# Interface substitutions in a nanobody designed against precorrin-2 dehydrogenase

The target is precorrin-2 dehydrogenase from the Terrabacteria group.

Target sequence: MTQNTPHFPLFVDLTGKRCVVVGGGPVAARRADVLARFGAAVTVVSPVWSGSAGNIQWLRRPYAPGDLDGAYLAIAATDRRDVNHRVGCDARALGIPVAVADRREECTFFFPAVCEGGGAVAGVISQEGTDHQRAAEAAKAIRTALEGLD

Starting nanobody, numbered sequentially along the chain: EVQLVESGGGLVQPGGSLRLSCAASGFKISYREMSWVRQAPGKGLEWIGRINQRGFLVYNPSLKSLVTISRDNSKNTLYLQMNSLRAEDTATYYCARVRPYDPNEPYDDLSNMDYWGQGTTVTVSS

Backbone model:
Amino acid sequence: MTQNTPHFPLFVDLTGKRCVVVGGGPVAARRADVLARFGAAVTVVSPVWSGSAGNIQWLRRPYAPGDLDGAYLAIAATDRRDVNHRVGCDARALGIPVAVADRREECTFFFPAVCEGGGAVAGVISQEGTDHQRAAEAAKAIRTALEGLD
Amino acid sequence: EVQLVESGGGLVQPGGSLRLSCAASGFKISYREMSWVRQAPGKGLEWIGRINQRGFLVYNPSLKSLVTISRDNSKNTLYLQMNSLRAEDTATYYCARVRPYDPNEPYDDLSNMDYWGQGTTVTVSS
Repeated sequence: MTQNTPHFPLFVDLTGKRCVVVGGGPVAARRADVLARFGAAVTVVSPVWSGSAGNIQWLRRPYAPGDLDGAYLAIAATDRRDVNHRVGCDARALGIPVAVADRREECTFFFPAVCEGGGAVAGVISQEGTDHQRAAEAAKAIRTALEGLD
Repeated sequence: EVQLVESGGGLVQPGGSLRLSCAASGFKISYREMSWVRQAPGKGLEWIGRINQRGFLVYNPSLKSLVTISRDNSKNTLYLQMNSLRAEDTATYYCARVRPYDPNEPYDDLSNMDYWGQGTTVTVSS
């Protein structure tokens, strides 16, 4: 019985760390951008990519076994349930932290809404990690508060 | 009040180098993402690149080999180093402060600025 499993917030140093994002839609793009803004070496694996330019390596093809080799963490954010499931399984088998966008129980960590302002960084998730609208609303409030700091 | 003041523009020969400065006041430059943009006579705006709060850089791929963005937090100043200048690099150069990042809003390298400097003009001519 694992209901209400607590998730402790941590800040980690992603500088130069290989982070693999599987998917090319809006969720994948947002998460890749956040990781890159924190200095990660981001690789995106997807047949299509609409994310911003920057320090992101795009592998223009579907996910394949072995794509997670050497990864510090992985994100599964495709519109395909079977691909997201496979990425989660592969990451857990390799001991790599994984956030699976469409299935909470397959995650080993939750990807937060990141807020910056006034020289501070905050991250927020909904209490269960399943209410993305609540997390987005909280993030907007936090960004406003941080913008008011010196 | 937020102010951005560019300086260092002028006349330079082809192949030359120039460093532009942008002095910021009214906020700490290290707390915000900053950008350089240029506008050639009779042309639209062209994004050059940006530096985020942690110092990570993104450049326009077509200009990456010509420019280096840096900042000095103790002087609250942003810099643009330009090398191997060509006549087509003649433009007014602006620094701009980028709006706070919101991953749920559309991002556009040219439209996400909340403050702009008045610009400094660089002329590259023989």

All structures and binding outcomes described here are computed, not measured.

## CDR2 and the surface around target Arg37

The first mutant has aspartate in place of Asn52 and arginine in place of Phe56, both in CDR2. Asn52 hydrogen-bonds to the backbone of target Arg37, and Phe56 rests against target Phe38 and Gly39. Under these substitutions, predicted binding is far worse, and the starting design remains the running best. The mutant has no reliable modelled pose. Aspartate lacks asparagine's hydrogen-bond donor and arginine puts charge at a nonpolar contact, so either could be responsible.

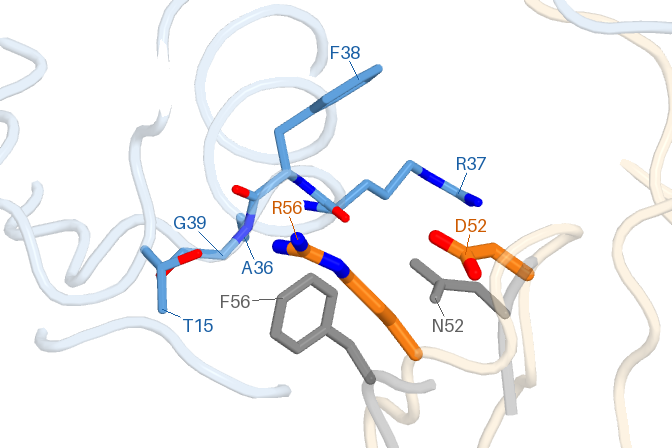
Aspartate in place of Asn52 and arginine in place of Phe56 near target Arg37, Phe38 and Gly39, with old side chains gray, new ones orange and target residues blue. Here and below, any dashes link polar atoms that lie close in one sampled model; the discussion ignores those that don't recur across predictions.

The next mutant carries lysine in place of Gln53, which grazes target Arg37 and Glu116, and tyrosine in place of Phe56. Its predicted affinity is far lower than that of the running best. No dependable pose emerges. Lysine may be repelled by target Arg37, or the added hydroxyl may fit poorly.

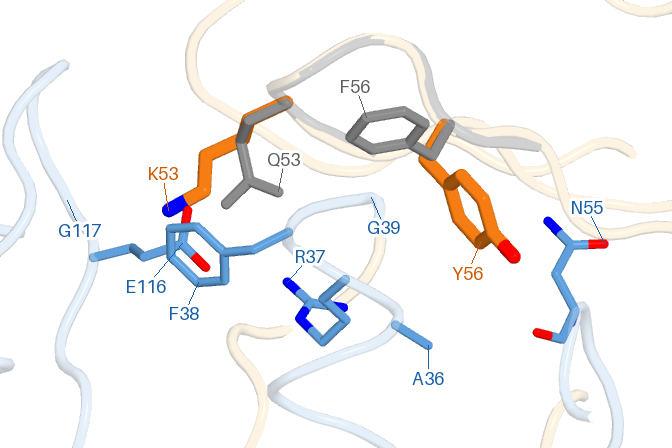
Lysine in place of Gln53 and tyrosine in place of Phe56, overlaid on the earlier pose near target Arg37, Phe38 and Glu116.

## The loops facing target Val114 to Gly119

In CDR3, serine goes in place of Pro103, which lies against target Arg30. This mutant's predicted affinity rises far above that of the running best, and Ser103 is carried forward. The pose shifts, and Ser103 contacts target Val114, hydrogen-bonding to its backbone through both main chain and side chain. Binder Arg32 gains a salt bridge to target Asp150, while binder Asn52 and Arg54 lose their bonds to the target Arg37 backbone. Serine offers a backbone NH and a hydroxyl, both absent from proline, which probably let the loop anchor to the target strand.

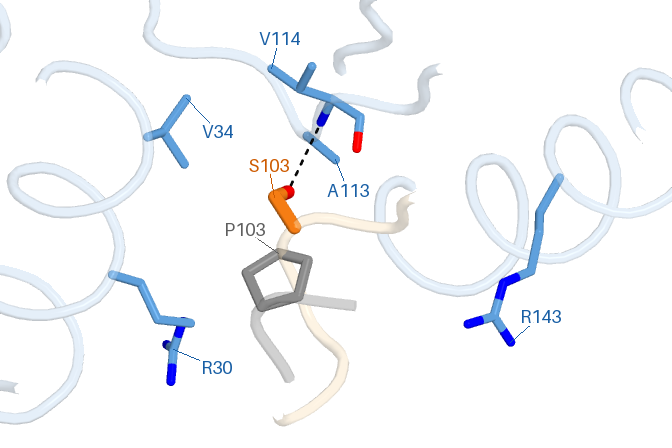
Serine in place of Pro103, with target Arg30, Ala113 and Val114.

Threonine in place of Tyr31 in CDR1 is paired with glutamate in place of Arg97 in CDR3. Tyr31 brushes target Gly117 to Gly119, and Arg97 has no consistent target contact. With this pair, the nanobody is predicted to bind much more loosely, and neither substitution is kept. It cannot be placed reliably, and the sparse original contacts do not explain the loss. The charge reversal might disturb CDR3 or be unfavorable near target Glu147 and Asp150.

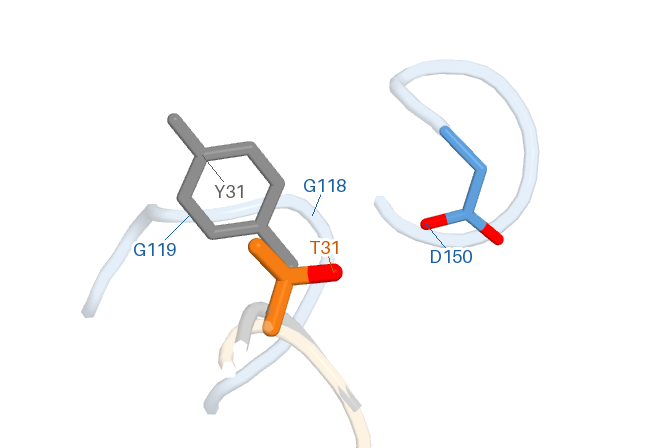
Threonine in place of Tyr31, overlaid on the earlier pose near target Gly118, Gly119 and Asp150.

Another mutant has tyrosine in place of Arg54 in CDR2. The arginine leans on target Phe38 and forms a salt bridge with target Glu116, but also sits near the like charge of target Arg37. Once this substitution is made, the modelled interaction is weakened, so Arg54 stays. Tyrosine keeps the Phe38 contact and hydrogen-bonds to Glu116. Binder Asn52 and Gln53 gain hydrogen bonds, while Phe56 loses packing. The salt bridge appears to be worth more than relief from the neighboring positive charge.

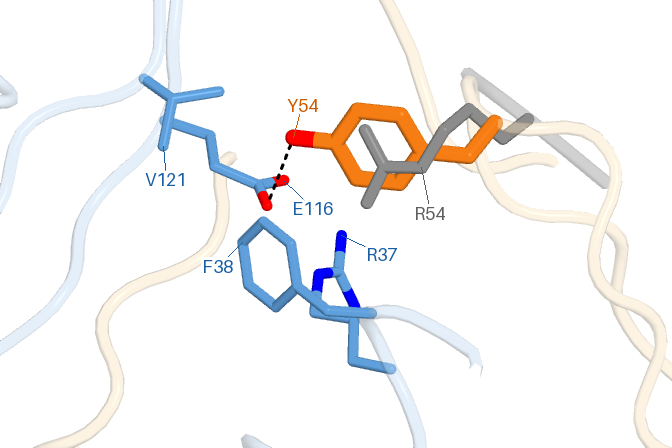
Tyrosine in place of Arg54, with target Arg37, Phe38 and Glu116.

Valine in place of Phe56 is combined with aspartate in place of Ser103. Phe56 now lies against target Ala36 and Arg37, and Ser103 holds the backbone of target Val114. Under these substitutions, computed binding is worse, and the running best is unchanged. The pose shifts, and Val56 makes only glancing contacts. Asp103 forms a salt bridge with target Arg143 but loses the Val114 bonds. The bridge may be a poor trade for that strand pairing, although the smaller residue at 56 could contribute.

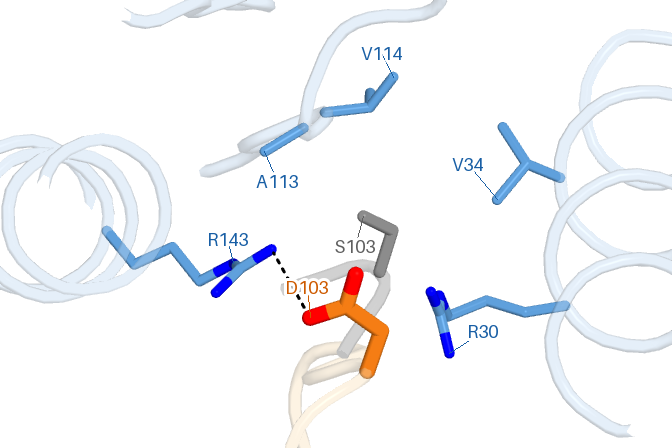
Aspartate in place of Ser103, with target Val114 and Arg143.

The following mutant has glutamate in place of Phe56, beside target Ala36 and Arg37, and lysine in place of Tyr101. This CDR3 tyrosine contacts target Arg37, Val114, Cys115 and Glu116, and shares a main-chain hydrogen bond with Glu116. Relative to the running best, predicted affinity is far lower, and the pair is discarded. No trustworthy pose is found. Exchanging two aromatic rings for flexible, charged side chains probably removes useful packing, and lysine may also repel target Arg37.

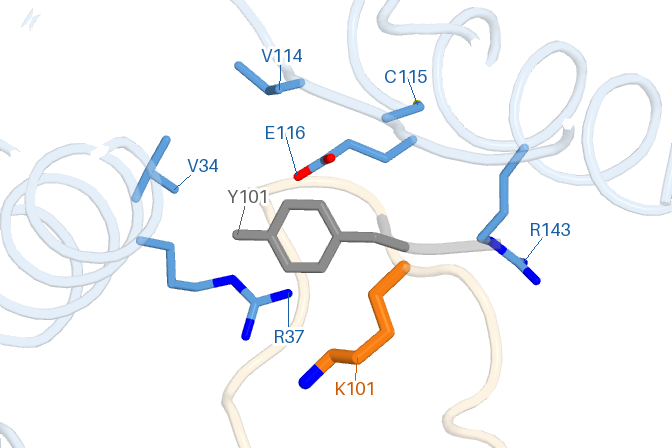
Lysine in place of Tyr101, with target Arg37, Val114, Cys115 and Glu116.

## CDR3 and the helix bearing target Arg143

Leucine is introduced in place of Asp102, which rests against target Arg143. The mutant's predicted affinity stays about level with the running best, which keeps Asp102. Leucine spreads across target Cys115, Ala139, Lys140 and Arg143, and binder Glu105 gains a salt bridge to Arg143. Losses elsewhere, including the bond from the binder Pro100 backbone to Arg143, may offset these gains. A negative charge at 102 seems dispensable.

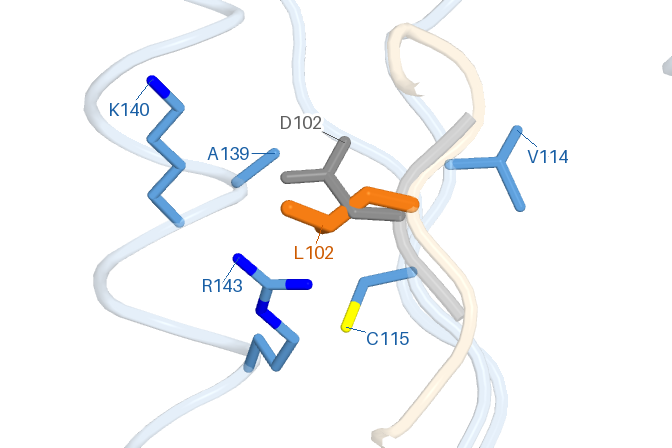
Leucine in place of Asp102, with target Cys115, Ala139, Lys140 and Arg143.

Alanine in place of Asp102 comes together with arginine in place of Phe56. The original residues touch target Arg143 and the target Ala36–Arg37 pair, respectively. With these changes, the nanobody is expected to bind far more loosely, and both are dropped. Its position on the target is uncertain. Both mutants containing Arg56 fare badly, consistent with repulsion by target Arg37, but neither tests that substitution alone.

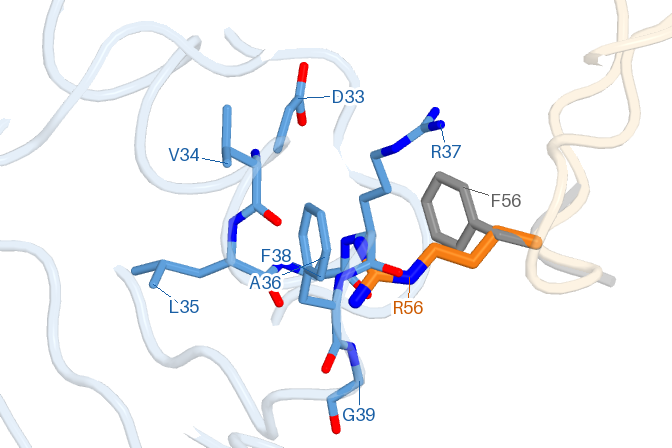
Arginine in place of Phe56, overlaid on the earlier pose near target Ala36, Arg37 and Phe38.

A CDR3 mutant has asparagine in place of Asp102, next to target Arg143, and leucine in place of binder Asp114, which lies near the like charge of target Glu147. Once both substitutions are made, the predicted interaction is strengthened, and this mutant becomes the running best. Asn102 contacts target Cys115 and Arg143, while Leu114 only skims Glu147. Binder Arg32 gains hydrogen bonds to the backbones of target Leu146 and Glu147. Removing repulsion near Glu147 may let the binder settle against the end of the helix, although the two substitutions' effects cannot be separated.

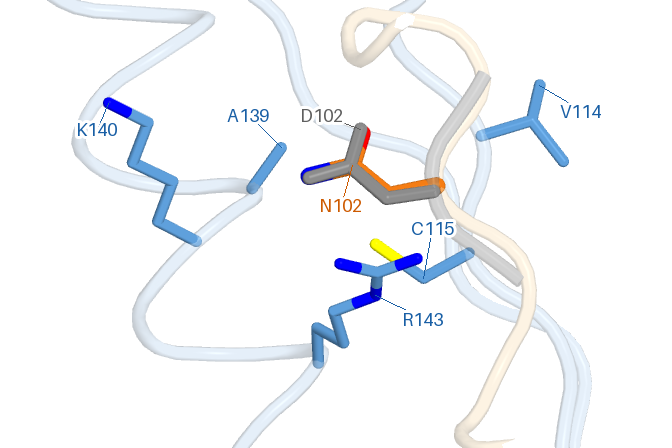
Asparagine in place of Asp102, with target Cys115, Ala139 and Arg143.

Next come valine in place of Pro100 and lysine in place of Tyr101. Pro100 contacts target Gly117, Arg143, Leu146 and Glu147, and its backbone hydrogen-bonds to Arg143. Tyr101 sits against target Arg37, Val114 and Glu116. Under this pair, modelled binding is worse, and the running best stands. Val100 keeps the helix contacts, with its backbone bond moving to Glu147, whereas Lys101 retains only faint contacts and loses the main-chain bond to Glu116. Loss of the tyrosine is therefore the likelier cause.

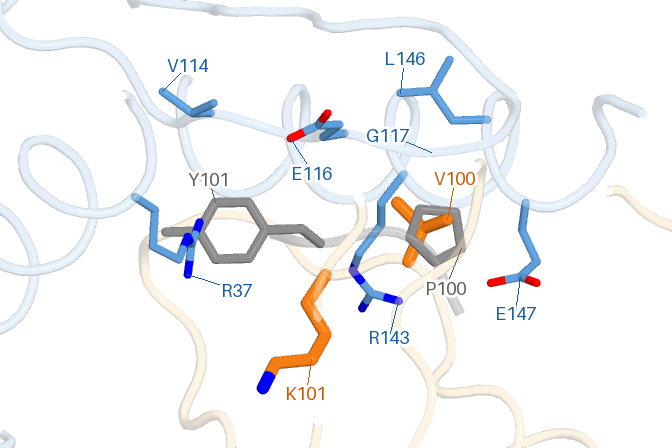
Valine in place of Pro100 and lysine in place of Tyr101, with target Arg37, Glu116, Arg143 and Glu147.

Tyrosine in place of Gln53 accompanies leucine in place of Asn102. Gln53 hydrogen-bonds to target Arg37 and touches target Glu116, while Asn102 meets target Cys115 and Arg143. Predicted affinity is similar to that of the running best, and the pair is not adopted. Tyr53 hydrogen-bonds to Glu116, and Leu102 again extends to target Ala139 and Lys140. Binder Tyr31, however, loses its hold on target Gly118 and Gly119, which may cancel any benefit.

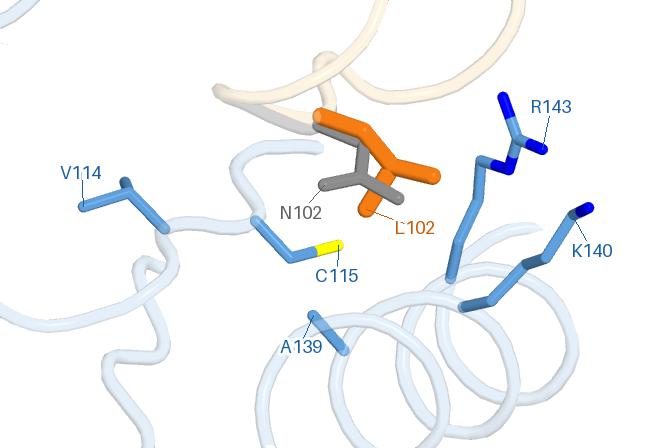
Leucine in place of Asn102, with target Cys115, Ala139, Lys140 and Arg143.

Isoleucine in place of Phe56 is paired with alanine in place of Pro100. At this stage Phe56 only grazes target Ala36 and Arg37, while Pro100 lies against target Gly117 and the Arg143 helix. The mutant's computed affinity rises above that of the running best, and both substitutions are carried forward. Ile56 rests against Arg37, and binder Asn52 regains its bond to that residue's backbone. Ala100 contacts target Arg143, Leu146 and Glu147, with a hydrogen bond from its backbone to Glu147. Isoleucine may fit this pose better than a ring, and alanine frees a backbone NH, but neither can be credited alone.

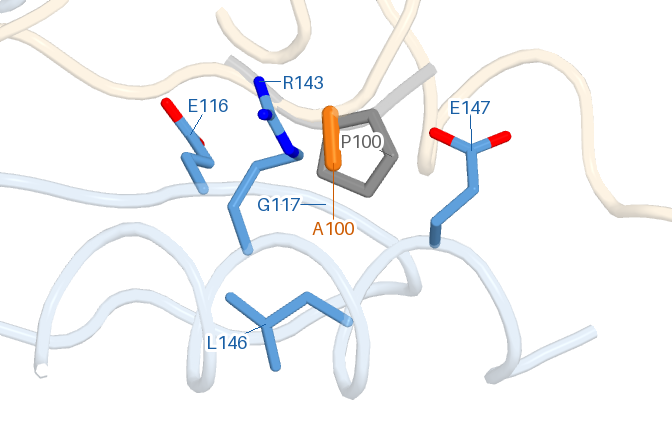
Alanine in place of Pro100, with target Gly117, Arg143, Leu146 and Glu147.

## Binder Tyr101 between target Arg37 and Glu116

One mutant combines glutamine in place of Arg99 with aspartate in place of Tyr101. Arg99 lies against target Arg143 despite their shared charge, and Tyr101 contacts target Arg37, Val114 and Glu116. With these substitutions, the nanobody is predicted to bind much more loosely, and neither is retained. Both new residues make only marginal contact, and binder Asn102 loses its packing against target Cys115 and Ala139. Aspartate is probably too short and polar to replace the ring, and any relief of repulsion at 99 does not compensate.

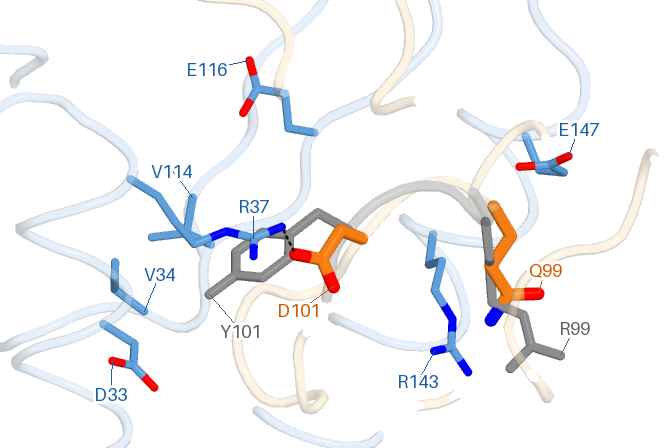
Glutamine in place of Arg99 and aspartate in place of Tyr101, with target Arg37, Glu116, Arg143 and Glu147.

Serine in place of Gln53 and glutamate in place of Tyr101 alter two residues that both touch target Glu116. Once they are made, the predicted interaction is severely undermined, and the running best is kept. Ser53 hydrogen-bonds to Glu116. Glu101 preserves the main-chain bond to Glu116 but loses the packing against target Arg37 and Val114. That bond alone seems insufficient when the ring is gone and two acidic side chains lie together, though Ser53 may share the blame.

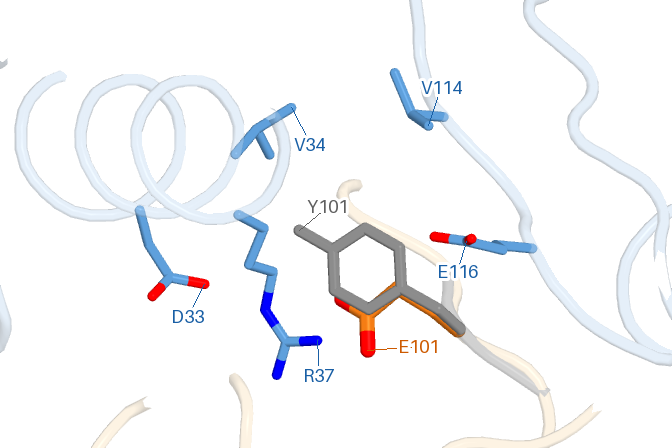
Glutamate in place of Tyr101, with target Arg37, Val114 and Glu116.

## The assembled interface

The best design overall carries Ile56, Ala100, Asn102, Ser103 and Leu114. It has a confidently modelled interface and is predicted to bind far better than the starting nanobody.

Final sequence: EVQLVESGGGLVQPGGSLRLSCAASGFKISYREMSWVRQAPGKGLEWIGRINQRGILVYNPSLKSLVTISRDNSKNTLYLQMNSLRAEDTATYYCARVRAYNSNEPYDDLSNMLYWGQGTTVTVSS

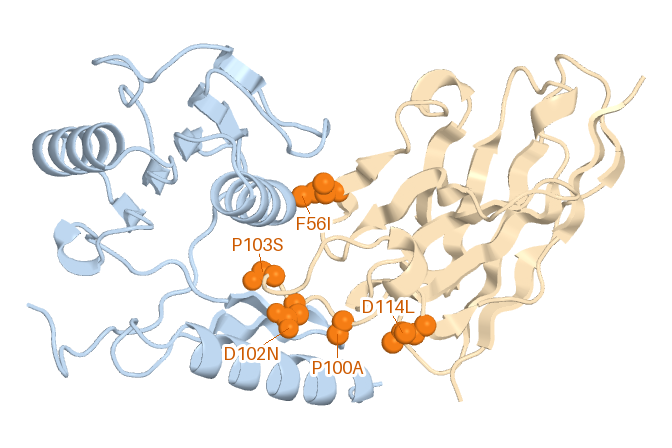
The whole final complex, with the target pale blue, the binder pale orange and side chains that differ from the start as orange spheres.

The predictions favor a CDR3 that hydrogen-bonds to the target backbone from Val114 to Glu116. Serine at binder position 103 has the clearest support, since it produces a large predicted gain on its own. Tyrosine at 101 supplies both a main-chain bond and aromatic packing. Position 102 tolerates neutral asparagine or leucine. Alanine at 100, isoleucine at 56 and uncharged leucine at 114 are also favored, although each is supported only as half of a pair.

On either side of this core, the models favor complementary charges. Binder Glu33 and Glu105 pair with target Arg37 and Arg143, respectively, and binder Arg54 pairs with target Glu116. Binder Arg32 and Arg97 engage the acidic patch at target Glu147 and Asp150. Binder Tyr31 and Asn52 add bonds to the target backbone at Gly118 and Arg37.

The predictions argue against tyrosine at binder position 54. With the caution due to paired substitutions, they also disfavor charged side chains at 56 or 101, tyrosine at 56 alongside lysine at 53, and acidic residues at 52, 97, 103 or 114.